# Covering a mixed oily and charged helical surface: questions and answers

Q: What chemical problem does this site pose?

A: The target is a CMD-domain-containing protein from leotiomyceta, and the site is built mostly from its helices. Oily and aromatic side chains lie close to tyrosine hydroxyls, a histidine and several charged residues. A binder has to cover the oily parts without stranding the polar ones, and has to match charge with opposite charge around them. The binder here is a small protein of three helices. Every structure and every effect on binding described below comes from a predictive model, not from a laboratory measurement.

Target sequence: MKRDDLAGRTGAEYITETCFASYARPALSFQQRYLINLGMLVALNRGPELRIHVNAALQNGLTEEQIVEAIRHTMVYCGVPAGRDALSIVSEVLEQRREVSKRSGAKLS

Starting binder sequence: MKKLTPFEIALIAEFISFIYRLAEDMEERGLATPEMEEVYERAYELAERILYGEVENPQEALEELKELVREFVRLVEEAEQ

In silico complex, binder last:
Amino acid sequence: MKRDDLAGRTGAEYITETCFASYARPALSFQQRYLINLGMLVALNRGPELRIHVNAALQNGLTEEQIVEAIRHTMVYCGVPAGRDALSIVSEVLEQRREVSKRSGAKLS
Amino acid sequence: MKKLTPFEIALIAEFISFIYRLAEDMEERGLATPEMEEVYERAYELAERILYGEVENPQEALEELKELVREFVRLVEEAEQ
Repeated sequence: MKRDDLAGRTGAEYITETCFASYARPALSFQQRYLINLGMLVALNRGPELRIHVNAALQNGLTEEQIVEAIRHTMVYCGVPAGRDALSIVSEVLEQRREVSKRSGAKLS
Repeated sequence: MKKLTPFEIALIAEFISFIYRLAEDMEERGLATPEMEEVYERAYELAERILYGEVENPQEALEELKELVREFVRLVEEAEQ
């Protein structure tokens, strides 16, 4: 059915268009936008989303130090428990990335 | 294989945020189905594999992720009708 396929395409294409429109604007860099996103996800207590966005932030050049500092800063507004939960997620992502790197290195040896 | 651009990496994360919120909404409204859950989990697992660099062809994997997002939206709209 053409309508069913159109509805599905519209959803995915809307996200693509919206993301492009926002991230292409020159006033903020990708990294600055990632810091805003991380702050919002901590405040909204969105653990599964935060996990994906932390990994994306690392892939886009944010450092571990920048991410940890940003999350520590959220404690000023969000409170310590939310920040601790978020830091636990960061630790899990970093450990998983180290594990993946070790498997790649072991395969090459 | 061509690496993903910064925009494509951001898009992966935004796709997951989008379907995560739709899935939560469906659960809260009592409209969630096993098919929705299966598609969501496949999308989430694929997104993680892409971001951890565990796919051979990232561009093909991104296209697969887009199709999973489209499929998820179709399932949601069907349940809402």

Each step tries substitutions on the current lead, which at first is the starting binder. They are carried forward only if binding is predicted to improve.

## Helix 1 and the loop after helix 2

Q: L11 and A13 sit on the binder's helix 1. L11 touches the target's I15, T16 and C19; A13 touches H53 and hydrogen-bonds to it through its backbone. What is the predicted verdict on L11F + A13K?

A: Detrimental, so the current lead stays. F11 now reaches only the target's F20. K13 hydrogen-bonds to Y23 and touches Y34, H53 and A56, but the backbone bond to H53 is gone. The bulkier side chains probably suit these places less well, though the pair doesn't show which one costs more.

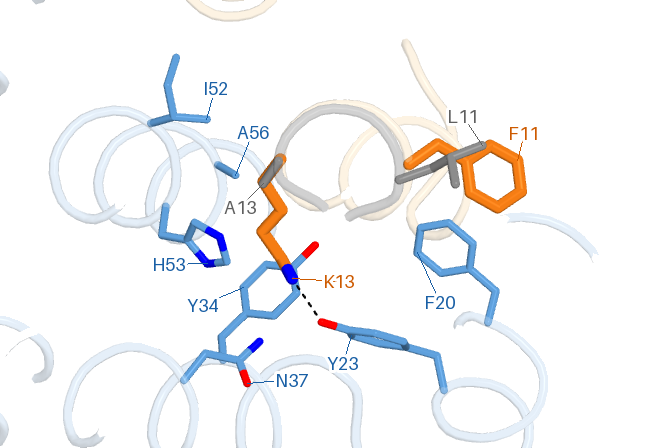
Close-up of L11F and A13K, with the old side chains in gray, the new ones in orange and target residues including F20, Y23, Y34 and H53 in blue. Throughout, dashed lines are the polar contacts of just the one model drawn; only those that persist from model to model count as bonds in the text.

Q: E24, on helix 1, forms a salt bridge with the target's R46. E54, in the loop after helix 2, touches V100 and forms a salt bridge with R103. Would you be able to tell me whether E24D + E54M is predicted to damage the interface?

A: No, binding likely holds at about the same level, and the current lead is kept. D24 has no lasting contact with the target, and M54 keeps only V100. Two salt bridges vanish at little predicted cost, perhaps because charge pairs at a protein surface must compete with water.

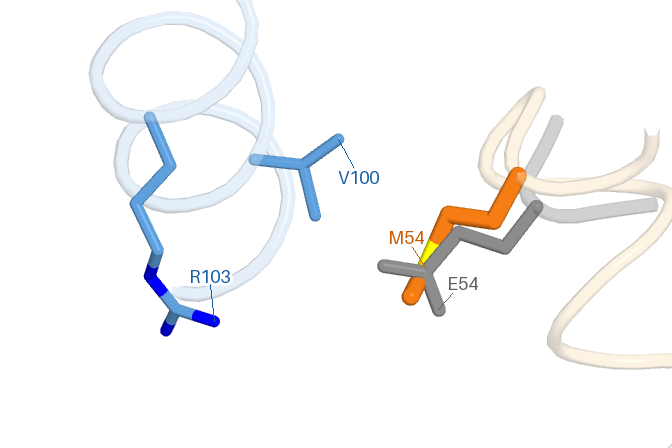
Close-up of E54M beside the target's V100 and R103.

Q: E14, on helix 1, hydrogen-bonds to the target's Y23, while E54 has the V100 contact and R103 salt bridge already described. Is the E14I + E54R variant predicted to enhance binding?

A: No, it is predicted to reduce binding, and neither substitution is kept. I14 gains the target's I15 and C19 but gives up the bond to Y23. R54 ends up near R103, and repulsion between these like charges is a plausible cause. The pair leaves the share of each change open.

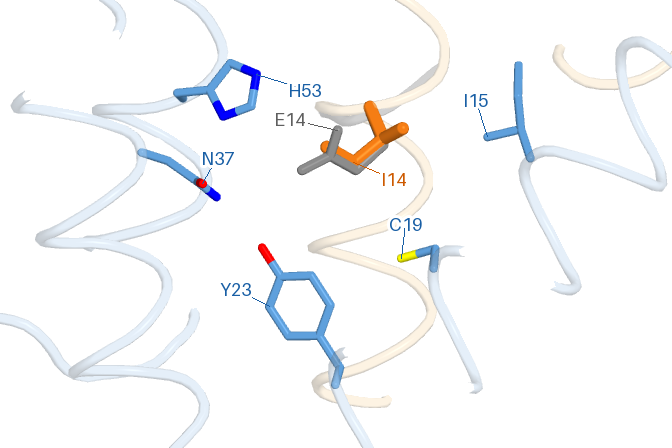
Close-up of E14I with the target's I15, C19, Y23, N37 and H53.

## Helices 2 and 3 around the site

Q: A13 holds the target's H53 by contact and a backbone hydrogen bond. A47, on helix 2, only grazes I52. What is the predicted verdict on A13L + A47W?

A: Strongly detrimental, so the current lead is unchanged. The model places neither L13 nor W47 reliably, so the contacts can't explain the large loss. One possibility is that there is too little room for side chains this much bigger than alanine.

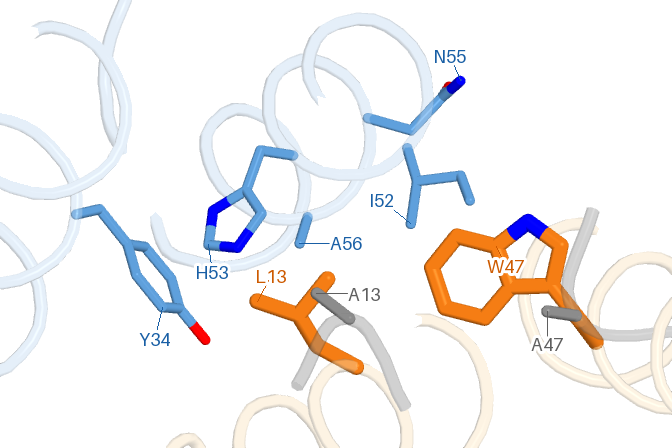
Close-up of A13L and A47W near the target's Y34, I52, H53, N55 and A56.

Q: E24 pairs with the target's R46, and R74, on helix 3, has no lasting contact. Would you be able to tell me whether E24P + R74Y is predicted to damage the interface?

A: No, binding likely stays about the same, and the current lead stands. P24 loses the salt bridge, while Y74 touches the target's D5 and the binder's E71 now reaches R3. The new contacts may offset the lost charge pair, but the two changes can't be separated.

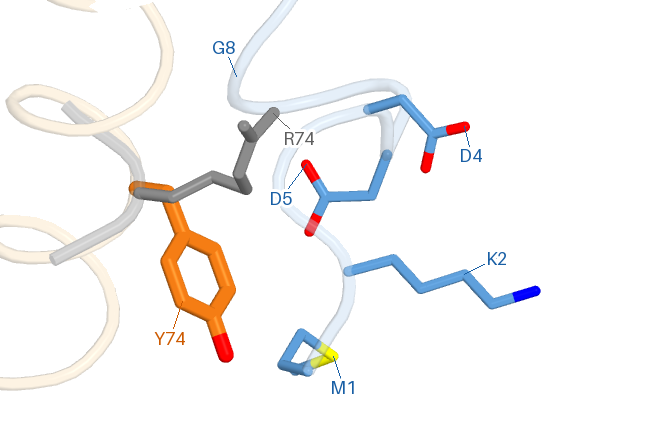
Close-up of R74Y near the target's M1, K2, D4, D5 and G8.

Q: E24 again pairs with the target's R46. L51, on helix 2, touches I52, N55 and A56, and its backbone hydrogen-bonds to Q59. Is the E24Y + L51M variant predicted to enhance binding?

A: No, it is predicted to reduce binding, and it is set aside. Y24 makes only slight contact with R46. M51 keeps N55, A56 and the backbone bond but loses I52, as does the binder's E48. Methionine's flexible chain probably covers this oily spot less well than leucine, although Y24 may contribute.

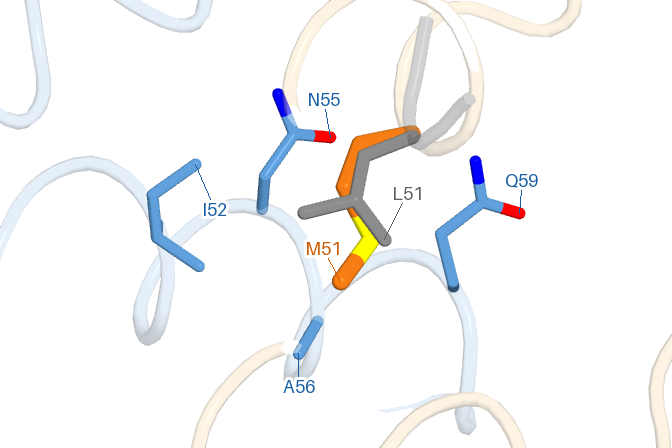
Close-up of L51M with the target's I52, N55, A56 and Q59.

Q: Both of the next residues are on helix 3. R70 touches the target's A12, and V73 lightly meets A7 and G11. What is the predicted verdict on R70Y + V73I?

A: Neutral, so the current lead carries on without them. Y70 still touches A12, and I73 settles more firmly against G11. Elsewhere, the binder's V69 loses A12 and L51 loses A56. The target's alanines and glycines are small, which may leave larger side chains little extra to grip.

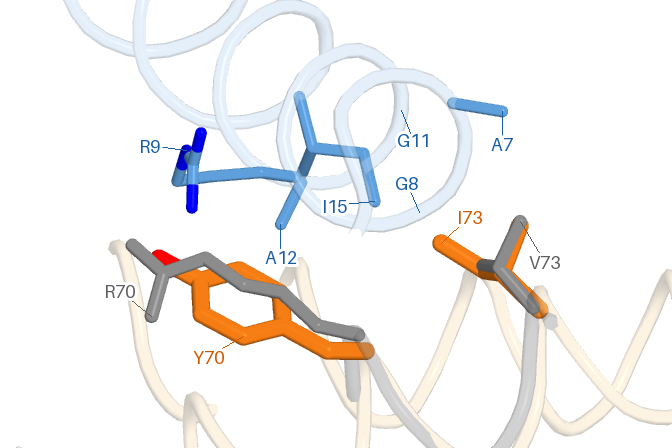
Close-up of R70Y and V73I over the target's A7, G8, R9, G11, A12 and I15.

## From the P48 corner to the A12 and I15 patch

Q: Y44, on helix 2, touches the target's P48 and I52, and its side chain hydrogen-bonds to the backbone of P48. L51 covers I52, N55 and A56, with its backbone bonded to Q59. Would you be able to tell me whether Y44F + L51I is predicted to damage the interface?

A: Yes, binding likely suffers badly, and the current lead is retained. F44 has no hydroxyl, so the bond to P48 disappears, and only the P48 contact remains. I51 keeps N55 and the Q59 bond but loses I52 and A56. The lost hydrogen bond and the thinner oily contact could both matter; the pair doesn't divide the blame.

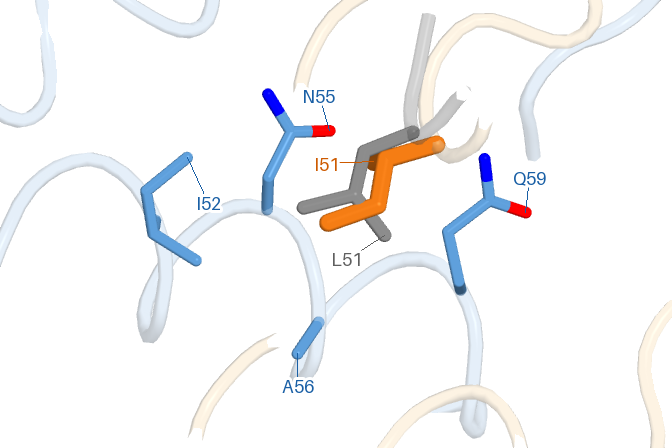
Close-up of L51I with the target's I52, N55, A56 and Q59.

Q: F15, on helix 1, touches the target's A12 and I15. E77, on helix 3, only brushes A7. Is the F15S + E77A variant predicted to enhance binding?

A: Yes, it is predicted to enhance binding, and both substitutions enter the new current lead. S15 has only slight contact with I15, and A77 has none that lasts. The binder's Y20 gains the target's R46, while L11 loses I15. Overall, the contacts don't explain the gain, and the two changes remain untested apart.

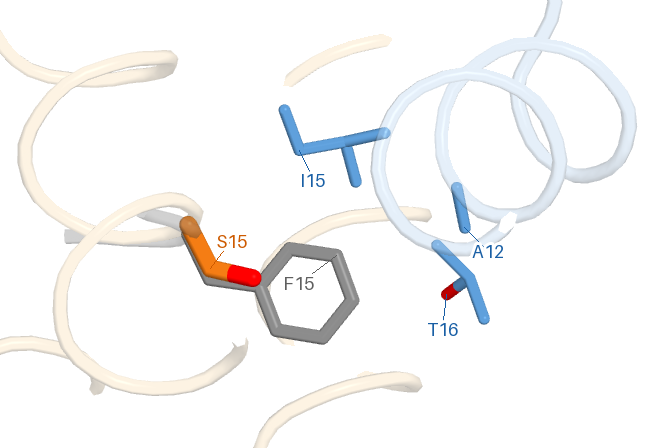
Close-up of F15S near the target's A12, I15 and T16.

Q: A13 still touches the target's H53 and bonds to it through its backbone. In this lead, R70 on helix 3 touches G8 and R9. What is the predicted verdict on A13R + R70L?

A: Strongly detrimental, so the lead with S15 and A77 stays. R13 touches and hydrogen-bonds to H53, but the original backbone bond is lost. L70 touches G8 and A12. Elsewhere, the binder's P6 loses its backbone bond to N60. A large, charged side chain seems a poor stand-in for alanine here, though L70 may share the cost.

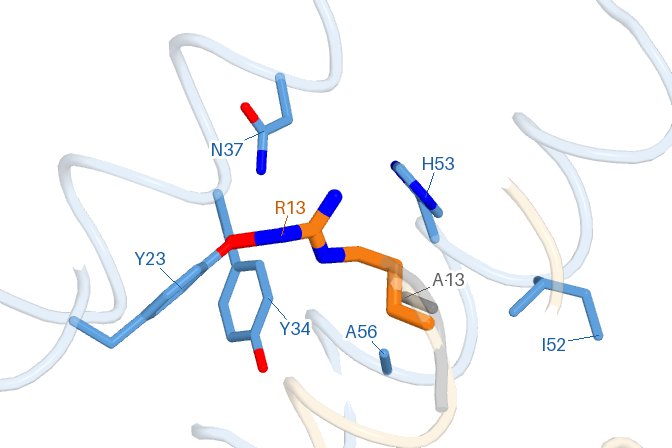
Close-up of A13R with the target's Y23, Y34, N37, I52, H53 and A56.

## The start of helix 1 and the charged rim

Q: Both of these residues are on helix 1. P6 touches the target's F30, with a backbone hydrogen bond to N60. E14 touches C19 and Y23, and hydrogen-bonds to Y23 and N37. Would you be able to tell me whether P6K + E14F is predicted to damage the interface?

A: No, it likely benefits binding, and both substitutions join the new current lead. K6 keeps the F30 contact and the backbone bond, and also touches N60. F14 gives up the polar bonds and covers the target's I15, T18 and C19. An oily aromatic ring probably suits I15 and C19 better than a charged glutamate, though K6 may contribute.

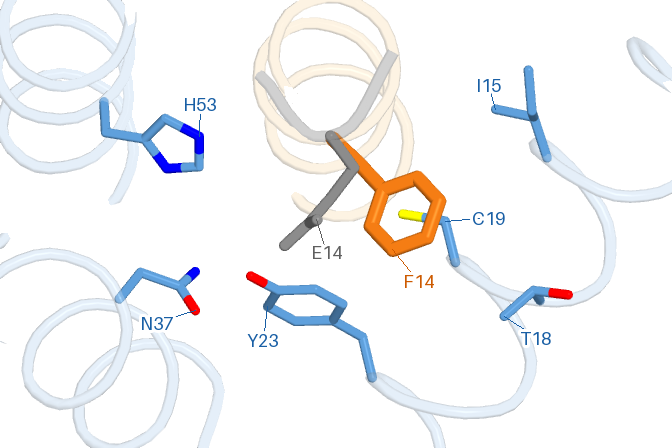
Close-up of E14F with the target's I15, T18, C19, Y23, N37 and H53.

Q: E24 pairs with the target's R46 from helix 1, and E48 touches I52 from helix 2. Is the E24D + E48D variant predicted to enhance binding?

A: No, binding is predicted to be essentially unaltered, and the current lead keeps both glutamates. D24 holds the salt bridge with R46, while D48 has only slight contact with I52. Aspartate has the same charge on a shorter side chain, which fits a bridge kept and a contact weakened.

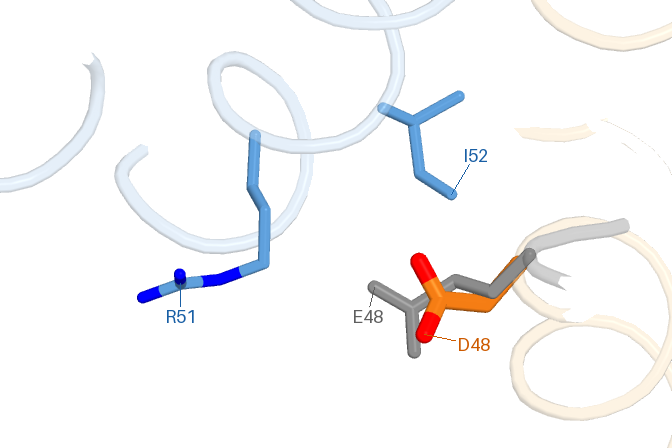
Close-up of E48D beside the target's R51 and I52.

Q: On helix 1, F7 touches the target's F20, Y23, A24 and F30, and L11 touches I15, T16, C19 and F20. What is the predicted verdict on F7P + L11Y?

A: Detrimental, so the current lead is unchanged. P7 keeps F20 and F30 but loses Y23 and A24; Y11 loses C19. Further away, the binder's R70 loses its salt bridge with D5. Proline is smaller than phenylalanine and has no aromatic ring, so it probably covers this cluster less well, but Y11's part isn't isolated.

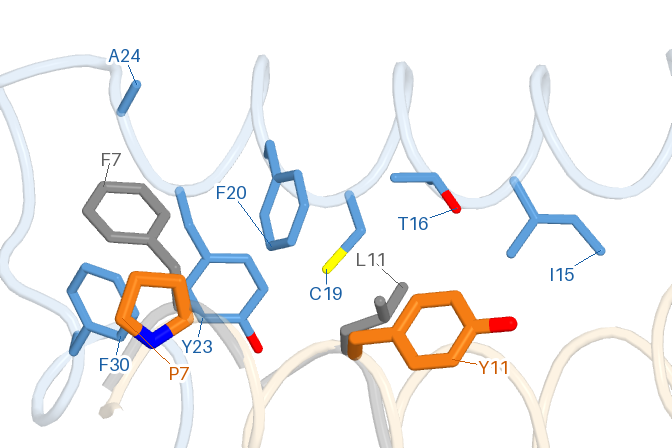
Close-up of F7P and L11Y among the target's I15, T16, C19, F20, Y23, A24 and F30.

Q: K6 touches the target's F30 and N60 and has a backbone bond to N60. L51 covers I52, N55 and A56, with a backbone bond to Q59. Would you be able to tell me whether K6E + L51T is predicted to damage the interface?

A: Yes, binding likely suffers, and the current lead stays. E6 keeps every contact K6 had. T51 keeps N55 and the Q59 bond but loses I52 and A56, and the binder's F7 also loses Y23 and A24. Threonine is smaller and more polar than leucine, so it is the likelier cause, though not a proven one.

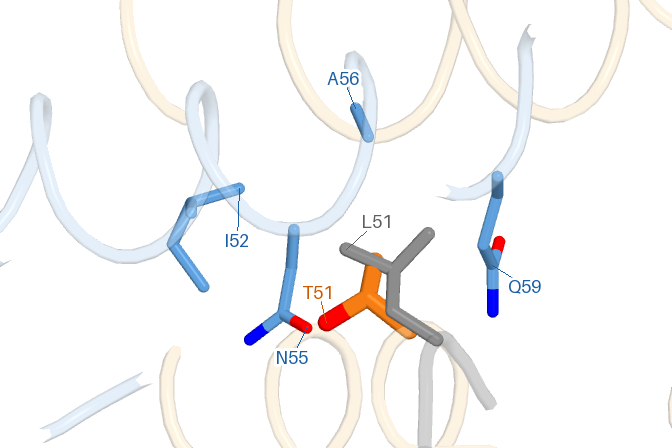
Close-up of L51T with the target's I52, N55, A56 and Q59.

## The aromatic positions on helices 1 and 2

Q: Both of these residues are on helix 2. E48 touches the target's I52, and Y52 touches N55, Q96, R97 and V100. Is the E48D + Y52F variant predicted to enhance binding?

A: Yes, it is predicted to enhance binding, and both substitutions enter the new current lead. D48 keeps I52 and forms a salt bridge with R51. F52 trades V100 for R51 and V93 while keeping N55, Q96 and R97. The new pairing of opposite charges may help, but F52's wider contact could matter as much or more.

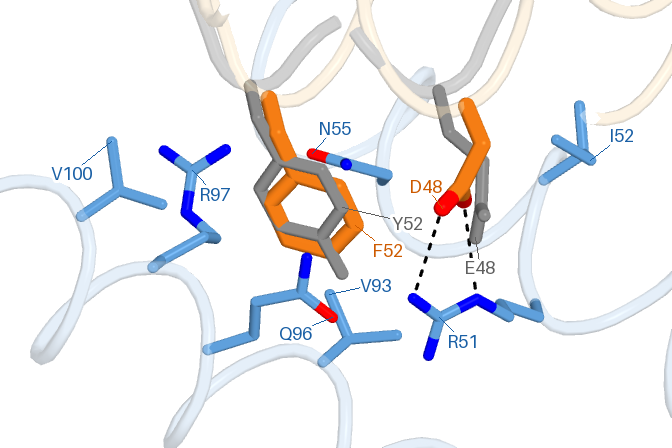
Close-up of E48D and Y52F with the target's R51, I52, N55, V93, Q96, R97 and V100.

Q: F7 touches the target's F20, Y23, A24 and F30. A10, also on helix 1, touches Y23 and F30 and bonds to Y34 through its backbone. What is the predicted verdict on F7W + A10Y?

A: Detrimental, so the current lead remains. W7 loses A24. Y10 touches C19, Y23, F30 and Y34, but the backbone bond to Y34 is gone, and the binder's I16 loses I52. The added bulk probably disturbs a close fit, although the pair doesn't show which ring matters more.

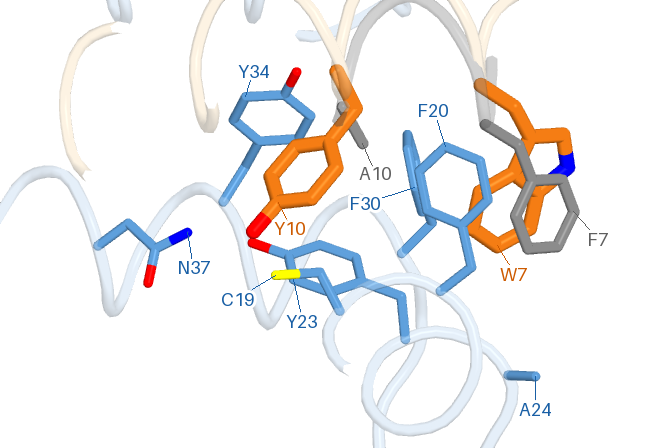
Close-up of F7W and A10Y with the target's C19, F20, Y23, A24, F30, Y34 and N37.

Q: E24 holds the salt bridge with the target's R46, and F52 touches R51, N55, V93, Q96 and R97. Would you be able to tell me whether E24I + F52L is predicted to damage the interface?

A: Yes, binding likely suffers, and neither substitution is adopted. I24 has no lasting contact. L52 reaches only Q96, and the binder's D48 loses I52, while L51 gains a backbone bond to R97. Leucine is smaller than phenylalanine and not aromatic, which may explain the lost coverage; I24 could add to the cost.

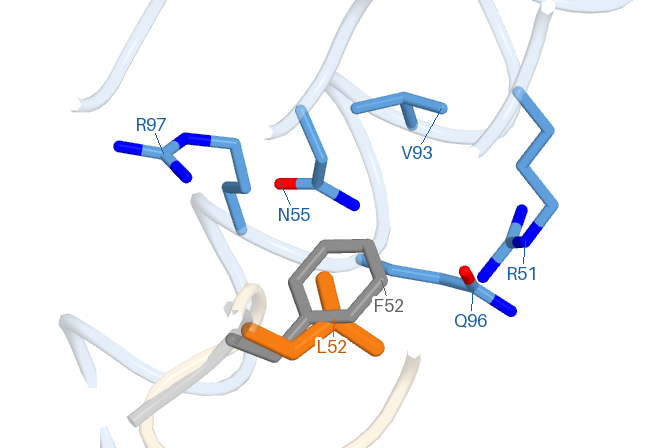
Close-up of F52L with the target's R51, N55, V93, Q96 and R97.

Q: F7 touches the target's F20, Y23, A24 and F30 from helix 1, and F52 covers R51, N55, V93, Q96 and R97 from helix 2. Is the F7E + F52N variant predicted to enhance binding?

A: No, it is predicted to reduce binding, and the current lead stands. E7 keeps F20 and F30 only. N52 hydrogen-bonds to N55 and Q96 but loses R51, V93 and R97. Polar side chains probably cover the oily parts poorly, and the new hydrogen bonds don't appear to make up for it.

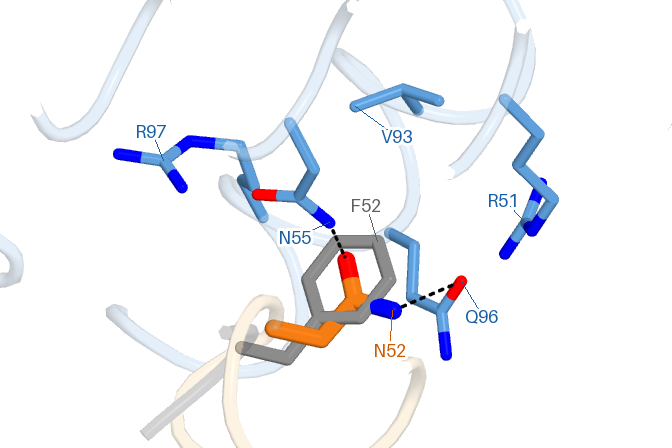
Close-up of F52N with the target's R51, N55, V93, Q96 and R97.

## The whole interface

Q: Which design is the overall best?

A: It is the lead carrying P6K, E14F, F15S, E48D, Y52F and E77A, predicted to bind far better than the starting binder.

Final binder sequence: MKKLTKFEIALIAFSISFIYRLAEDMEERGLATPEMEEVYERAYELADRILFGEVENPQEALEELKELVREFVRLVAEAEQ

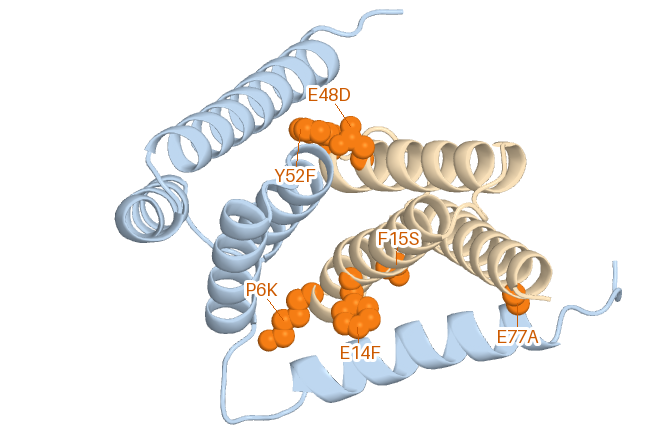
The whole final complex, with the target in pale blue, the binder in pale orange and the side chains that differ from the start as orange spheres.

Q: What does this target want from a binder?

A: The predictions favor an oily core on helix 1. F7 faces the target's F20, Y23, A24 and F30, and proline, tryptophan and glutamate there all come in losing pairs. L11 belongs beside I15, T16, C19 and F20, where phenylalanine and tyrosine fare no better. F14 suits I15 and C19, although its gain arrives together with K6.

They also favor small residues where the backbone does the bonding. A13 sits against H53, and lysine, leucine and arginine all appear in losing pairs. A10, by Y34, has a single test, with tyrosine, and it points the same way.

On helix 2, L51 should stay leucine to cover I52, N55 and A56: methionine, isoleucine and threonine each lose some of that coverage in losing pairs. Position 52 favors phenylalanine over leucine or asparagine, and probably over tyrosine. Y44 is best kept for its bond to P48, on the evidence of one paired test.

Charge matters more loosely. An acid at position 24 matches R46, yet losing that bridge is sometimes neutral. D48 can pair with R51, and E54 with R103, where arginine is best avoided. Since every step changes two residues, these lessons are leanings, strongest where several replacements at one position agree.